Side-chain replacements in a minibinder against a glutathione S-transferase C-terminal domain-containing protein

The target is a glutathione S-transferase C-terminal domain-containing protein from Pseudomonadota, possibly just one domain of it: MAYMVAFEIHPLNNLRVLNRLGTQFDADDDAVAQWFVHWVTATFDPLEAMLAGSRETGQFCHGDAPTLADICLYSQIWNNQRFSIPIETWPTIARIFSDLDGLPGFRNAAPPNQPDAE

The starting binder has 70 residues: MTEKERKLQFAREAIAEFLENLAEIARIIDELRADGDADPAILRYEEQAFGVVQEQLAIMRRFRRRVEAQ

Here is the predicted structure of the unmutated complex.
Amino acid sequence: MAYMVAFEIHPLNNLRVLNRLGTQFDADDDAVAQWFVHWVTATFDPLEAMLAGSRETGQFCHGDAPTLADICLYSQIWNNQRFSIPIETWPTIARIFSDLDGLPGFRNAAPPNQPDAE
Amino acid sequence: MTEKERKLQFAREAIAEFLENLAEIARIIDELRADGDADPAILRYEEQAFGVVQEQLAIMRRFRRRVEAQ
């Protein structure tokens, strides 16, 4: 279980590294925007197919209790807001996000609700 | 550190991490293939994830080469 959760997030986790590459070290702003859309789509499309088709998917990514995969997914969806990427492209992901957002632990940890969110 | 040195350090660290990701995903794929009851949707995802991380690695290697040529 823990291995599956951790490895399922590698492409998602790596978006943070690629974002830093684009914003801090590669200064073409239009290319950076296309870059983020490309990589978010490349990681979310396979993830949506798995979540929609797997018998392990429940209310959340793996069953009916949140796991590390849900934490990473929730955080990445907030980052996607900077790119104006519509979540409706991925209906299973959108439903899981909605269920996670209904949990106080996730909602209170969301970037806009953090104590240092200025 | 110079800007070039910072870029090279960033690239080296990312490349090492992505190579570890690929090794871990490859192990998971081998385990899933050996498991007669493995969820096919999970196996297909892991195979796709391997390809995505390979492409991410290639991007970082091209970046490193570009910085080295400066």

The site is mostly helical. Target V17, L21 and F25 form a hydrophobic patch at one end, H10, P11, N14 and W39 occupy the middle, and P46 and M50 lead toward a polar loop of S54, R55 and E56. The binder covers it with two helices and their connecting loop. All structures and outcomes here come from computation, and none is measured in an experiment. Each design is made from and compared with the current lead, initially the starting binder, and replacements are carried forward only when the design ranks higher.

What does F18R do in the binder's first helix? The design ranks about the same. Arginine lies against target N14 and V17 as phenylalanine does, so its aliphatic stem may stand in for the ring. F18 stays.

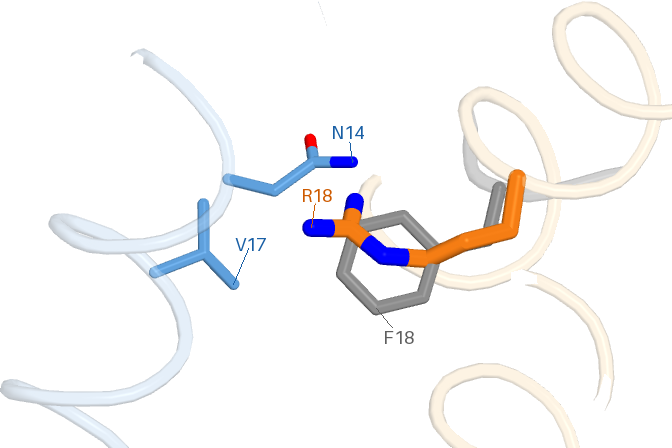
F18R beside target N14 and V17, with the old side chain gray, the new one orange and target residues blue. The close-ups each come from a single predicted structure, whose polar contacts are dashed; some don't hold up in repeat predictions, and the text doesn't count them.

How does the binder fare with D39Q in its connecting loop and I42L in its second helix? It is expected to be a weaker binder. Glutamine preserves the hydrogen bonds to target S54 and the R55 backbone, but leucine reaches only target M50, whereas isoleucine also meets M4 and E56. Binder A41 loses target S54 too. Reduced packing may be responsible, though this design cannot separate the two replacements.

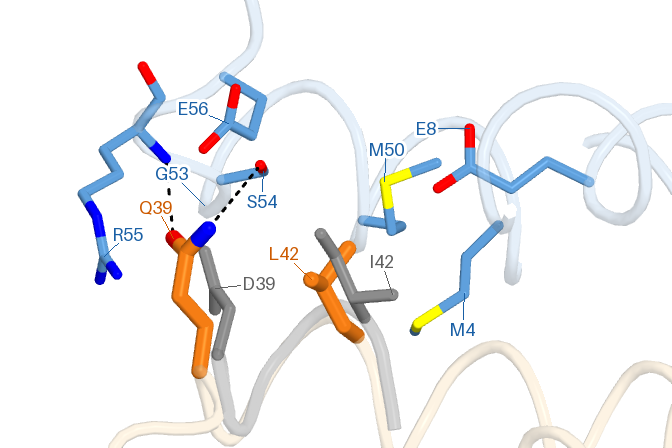
D39Q and I42L with target M4, M50, S54, R55 and E56.

What happens with F10R in the first helix and F63L in the second? The ranking is essentially unchanged. Binder F10 rests on target V17, R20, L21 and F25, while arginine only grazes Q24. Leucine at 63 keeps target F25 but loses L21. The contacts do not explain why so much lost packing costs so little.

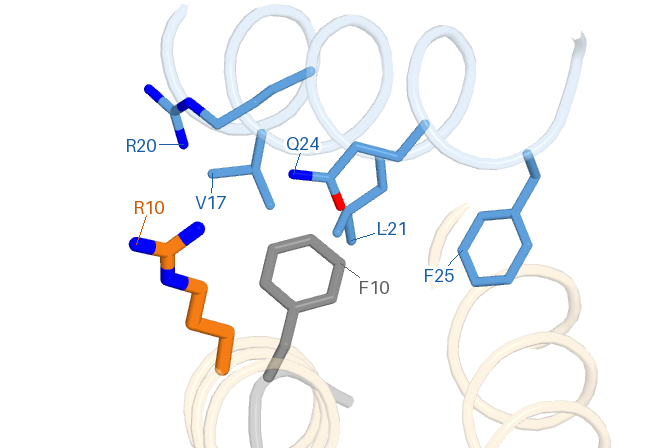
F10R with target V17, R20, L21, Q24 and F25.

Where does Y45H, in the second helix, leave the design? It ranks far lower. Tyrosine hydrogen-bonds to the backbone of target E8 and nestles against E8, P46, L47 and M50. With histidine, the binder cannot be placed reliably. The smaller, more polar ring probably cannot both cover this surface and reach the backbone.

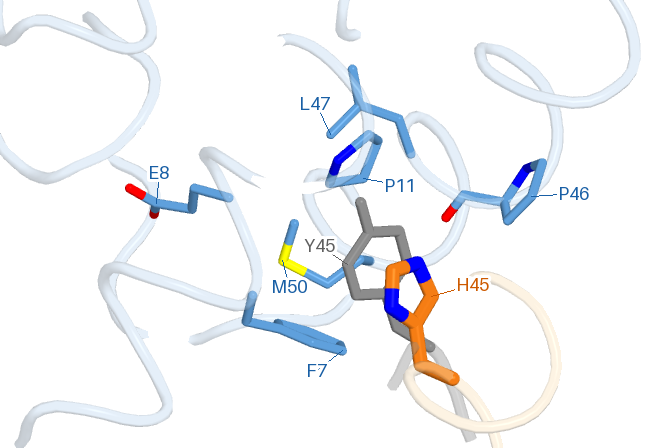
Y45H among target E8, P46, L47 and M50.

What is the effect of Q56L, farther along that helix? The calculation strongly disfavors it. Glutamine hydrogen-bonds to target N14 and the P11 backbone while touching L18 and W39. The leucine design yields no trustworthy model of the complex, plausibly because a hydrocarbon side chain can supply neither bond.

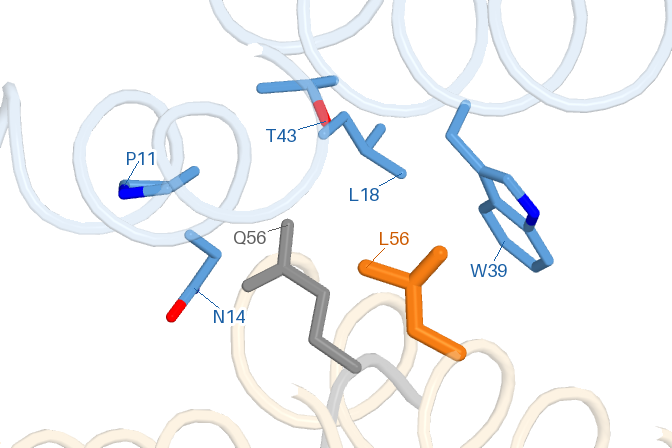
Q56L near target P11, N14, L18 and W39.

How does I42E, early in the second helix, compare? It ranks lower. Glutamate trades packing against target M4, M50 and E56 for a hydrogen bond to S54, and brings its negative charge near E56. Together with the earlier leucine design, this suggests that isoleucine's shape and nonpolar character suit the spot.

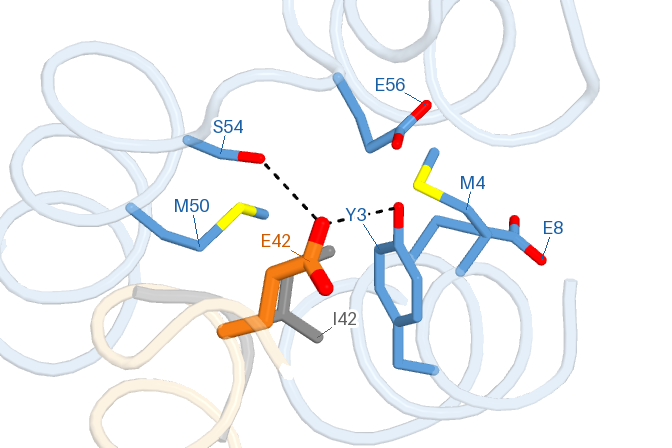
I42E with target M4, M50, S54 and E56.

What comes of pairing N21Q in the first helix with E46Q in the second? The design is expected to be a stronger binder and becomes the current lead, with both replacements. Binder Q21 still leans on target H10 and hydrogen-bonds to N14, although asparagine's bond to H10 is gone. At 46, a glutamate close to target E8 gives way to a neutral amide resting on F7. Relief of charge repulsion is a reasonable explanation, but neither replacement is tested alone.

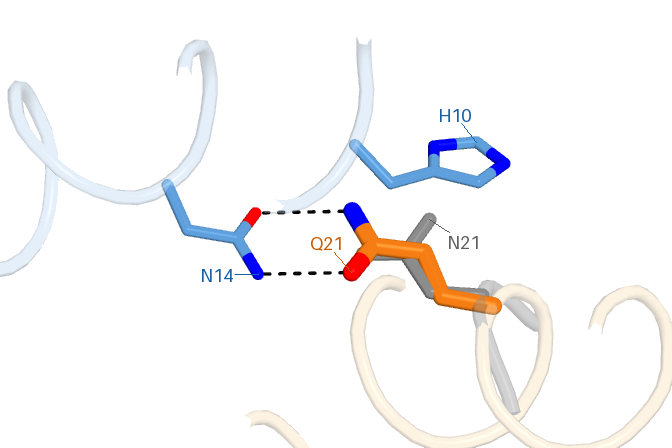
N21Q beside target H10 and N14.

What does the loop replacement D39Q do by itself? It is disfavored by the calculation. Glutamine retains the bond to the target R55 backbone but loses the one to S54. Binder D37 also gives up its backbone hydrogen bond to target R55, and binder A41 its contact with S54. The shorter aspartate may seat this loop better.

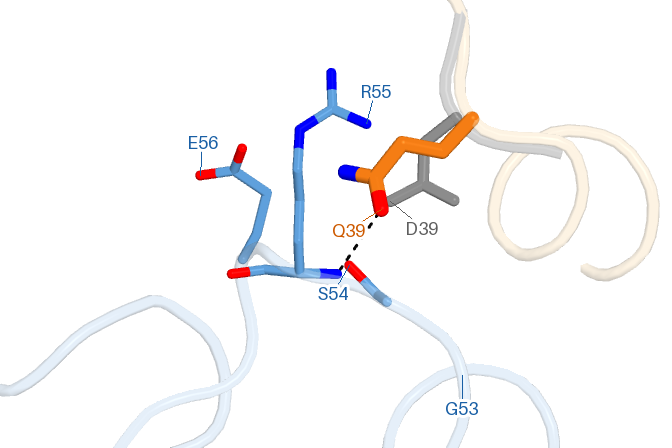
D39Q against target G53, S54, R55 and E56.

How does the design respond to T2S, at the binder's N-terminus? Its rank hardly moves. Neither threonine nor serine makes lasting contact with the target. Elsewhere, binder E24 comes near the like-charged target E8, with no evident cost.

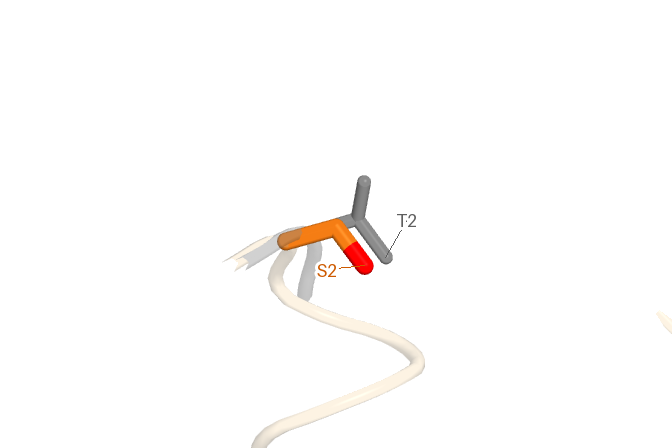
T2S, with no target residue close enough to be drawn.

What follows from Q46L in the second helix? The calculation shows no real preference, so Q46 stays. Both side chains lie against target F7, which suggests that extra hydrophobicity adds little once this position is neutral.

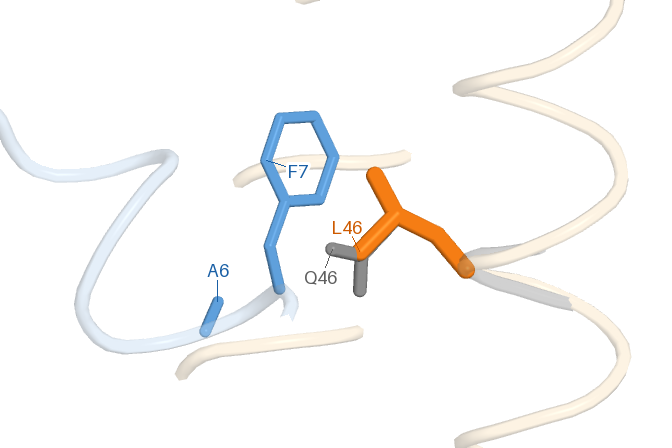
Q46L beside target A6 and F7.

How does R66N, near the end of the second helix, fare? It is favored by the calculation and joins the current lead. Although R66 forms a salt bridge with target D26 in the starting model, it has no persistent partner by this stage, and neither does asparagine. The contacts leave the gain unexplained.

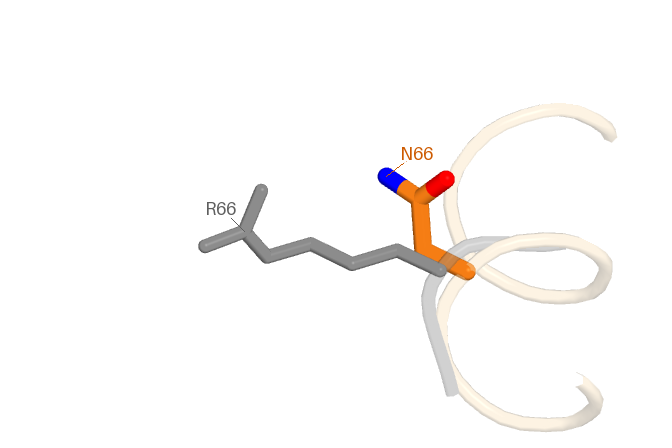
R66N, with no target residue near enough to show.

What results from combining D39Q in the loop with F63R in the second helix? This design is expected to be a much weaker binder, and its position on the target is uncertain. In the current lead, D39 hydrogen-bonds to target S54 and the R55 backbone, while F63 covers target L21 and F25. A charge on that hydrophobic patch may compound the cost already seen for D39Q, but F63R is not tested separately.

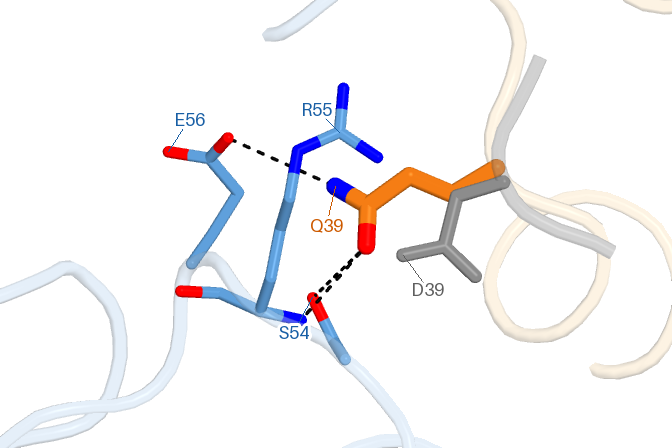
D39Q with target S54, R55 and E56.

What do Q46N and Q48Y do together in the second helix? The design ranks lower. Position 46 exchanges a glancing contact, now with target E8, for one with F7, and tyrosine at 48 sits on target P46 as glutamine does. Binder Y45 gains target F7, but binder A49, V52 and V53 all lose target P11. The pair may shift the helix away from that proline.

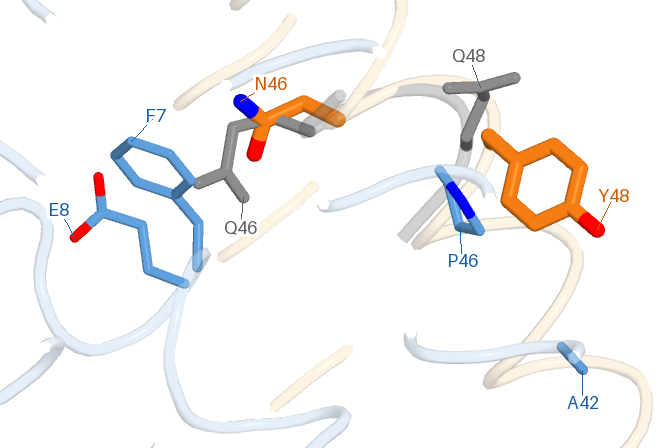
Q46N and Q48Y with target F7, E8, A42 and P46.

What does T2S do now that the current lead carries N66? The two designs rank about level. Neither small hydroxyl side chain engages the target steadily from the N-terminus, and T2 is retained.

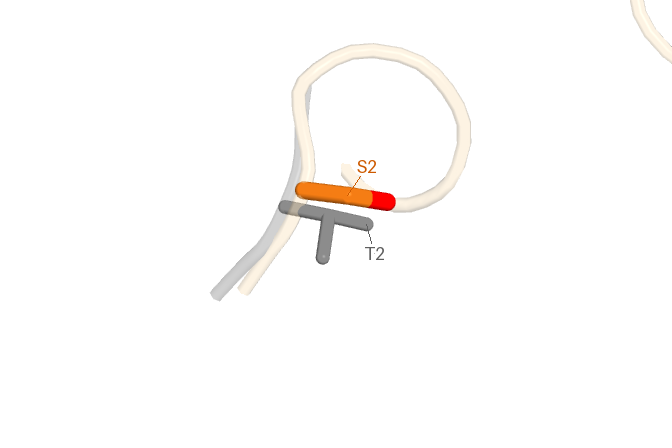
T2S, with no target residue within drawing distance.

How does I59A, in the second helix, affect the design? It ranks higher and becomes the current lead. Isoleucine presses against target W35 and W39, whereas alanine only brushes them and L21. Binder Q56 meanwhile gains packing against target N14. Removing a branched side chain beside two bulky tryptophans may let the helix settle more comfortably.

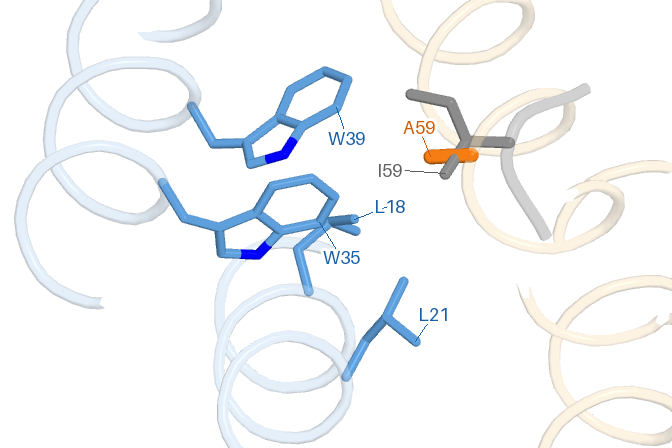
I59A among target L18, L21, W35 and W39.

What happens with E24K in the first helix? The result is expected to be a weaker binder. Glutamate hydrogen-bonds to target H10, while lysine finds no steady partner. The likely cost is the loss of an acceptor for the histidine, a role that lysine's charged amine cannot fill.

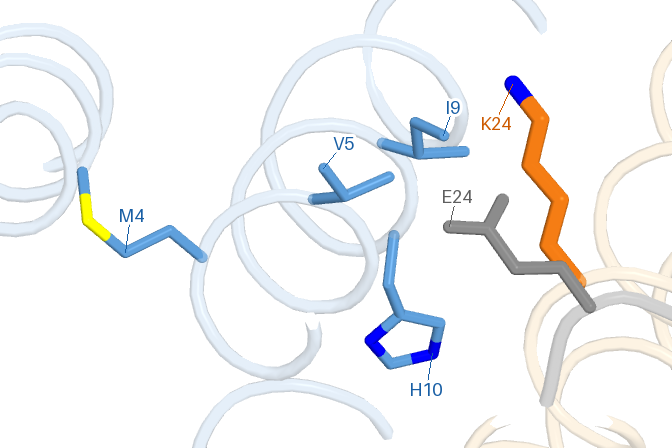
E24K near target M4, V5, I9 and H10.

The best design overall carries N21Q, E46Q, I59A and R66N, ranks far higher than the start, and has a confidently predicted interface: MTEKERKLQFAREAIAEFLEQLAEIARIIDELRADGDADPAILRYQEQAFGVVQEQLAAMRRFRRNVEAQ

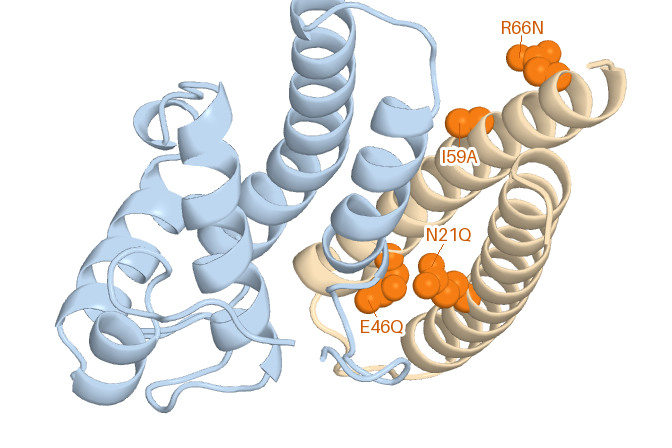
The final complex, with the target pale blue, the binder pale orange and side chains that differ from the start as orange spheres.

The predictions favor a binder built around two residues that combine packing with hydrogen bonds: Y45, reaching the target E8 backbone across P46, L47 and M50, and Q56, bonding to target N14 and the P11 backbone. Around them, they favor a short aspartate at binder 39 for the target's S54 and R55, isoleucine at 42 against target M50, and glutamate at 24 for target H10. They also prefer small alanine to isoleucine at 59, and glutamine at 21 paired with glutamine or leucine at 46. Asparagine at 66 is favored without a clear structural reason, while binder positions 2, 10 and 18 appear tolerant of the replacements tried.

The predictions argue most strongly against histidine at 45, leucine at 56, and arginine at 63 combined with glutamine at 39. They also suggest avoiding glutamine at 39 alone, an acid at 42, lysine at 24, and changes that lift binder A49, V52 and V53 off target P11.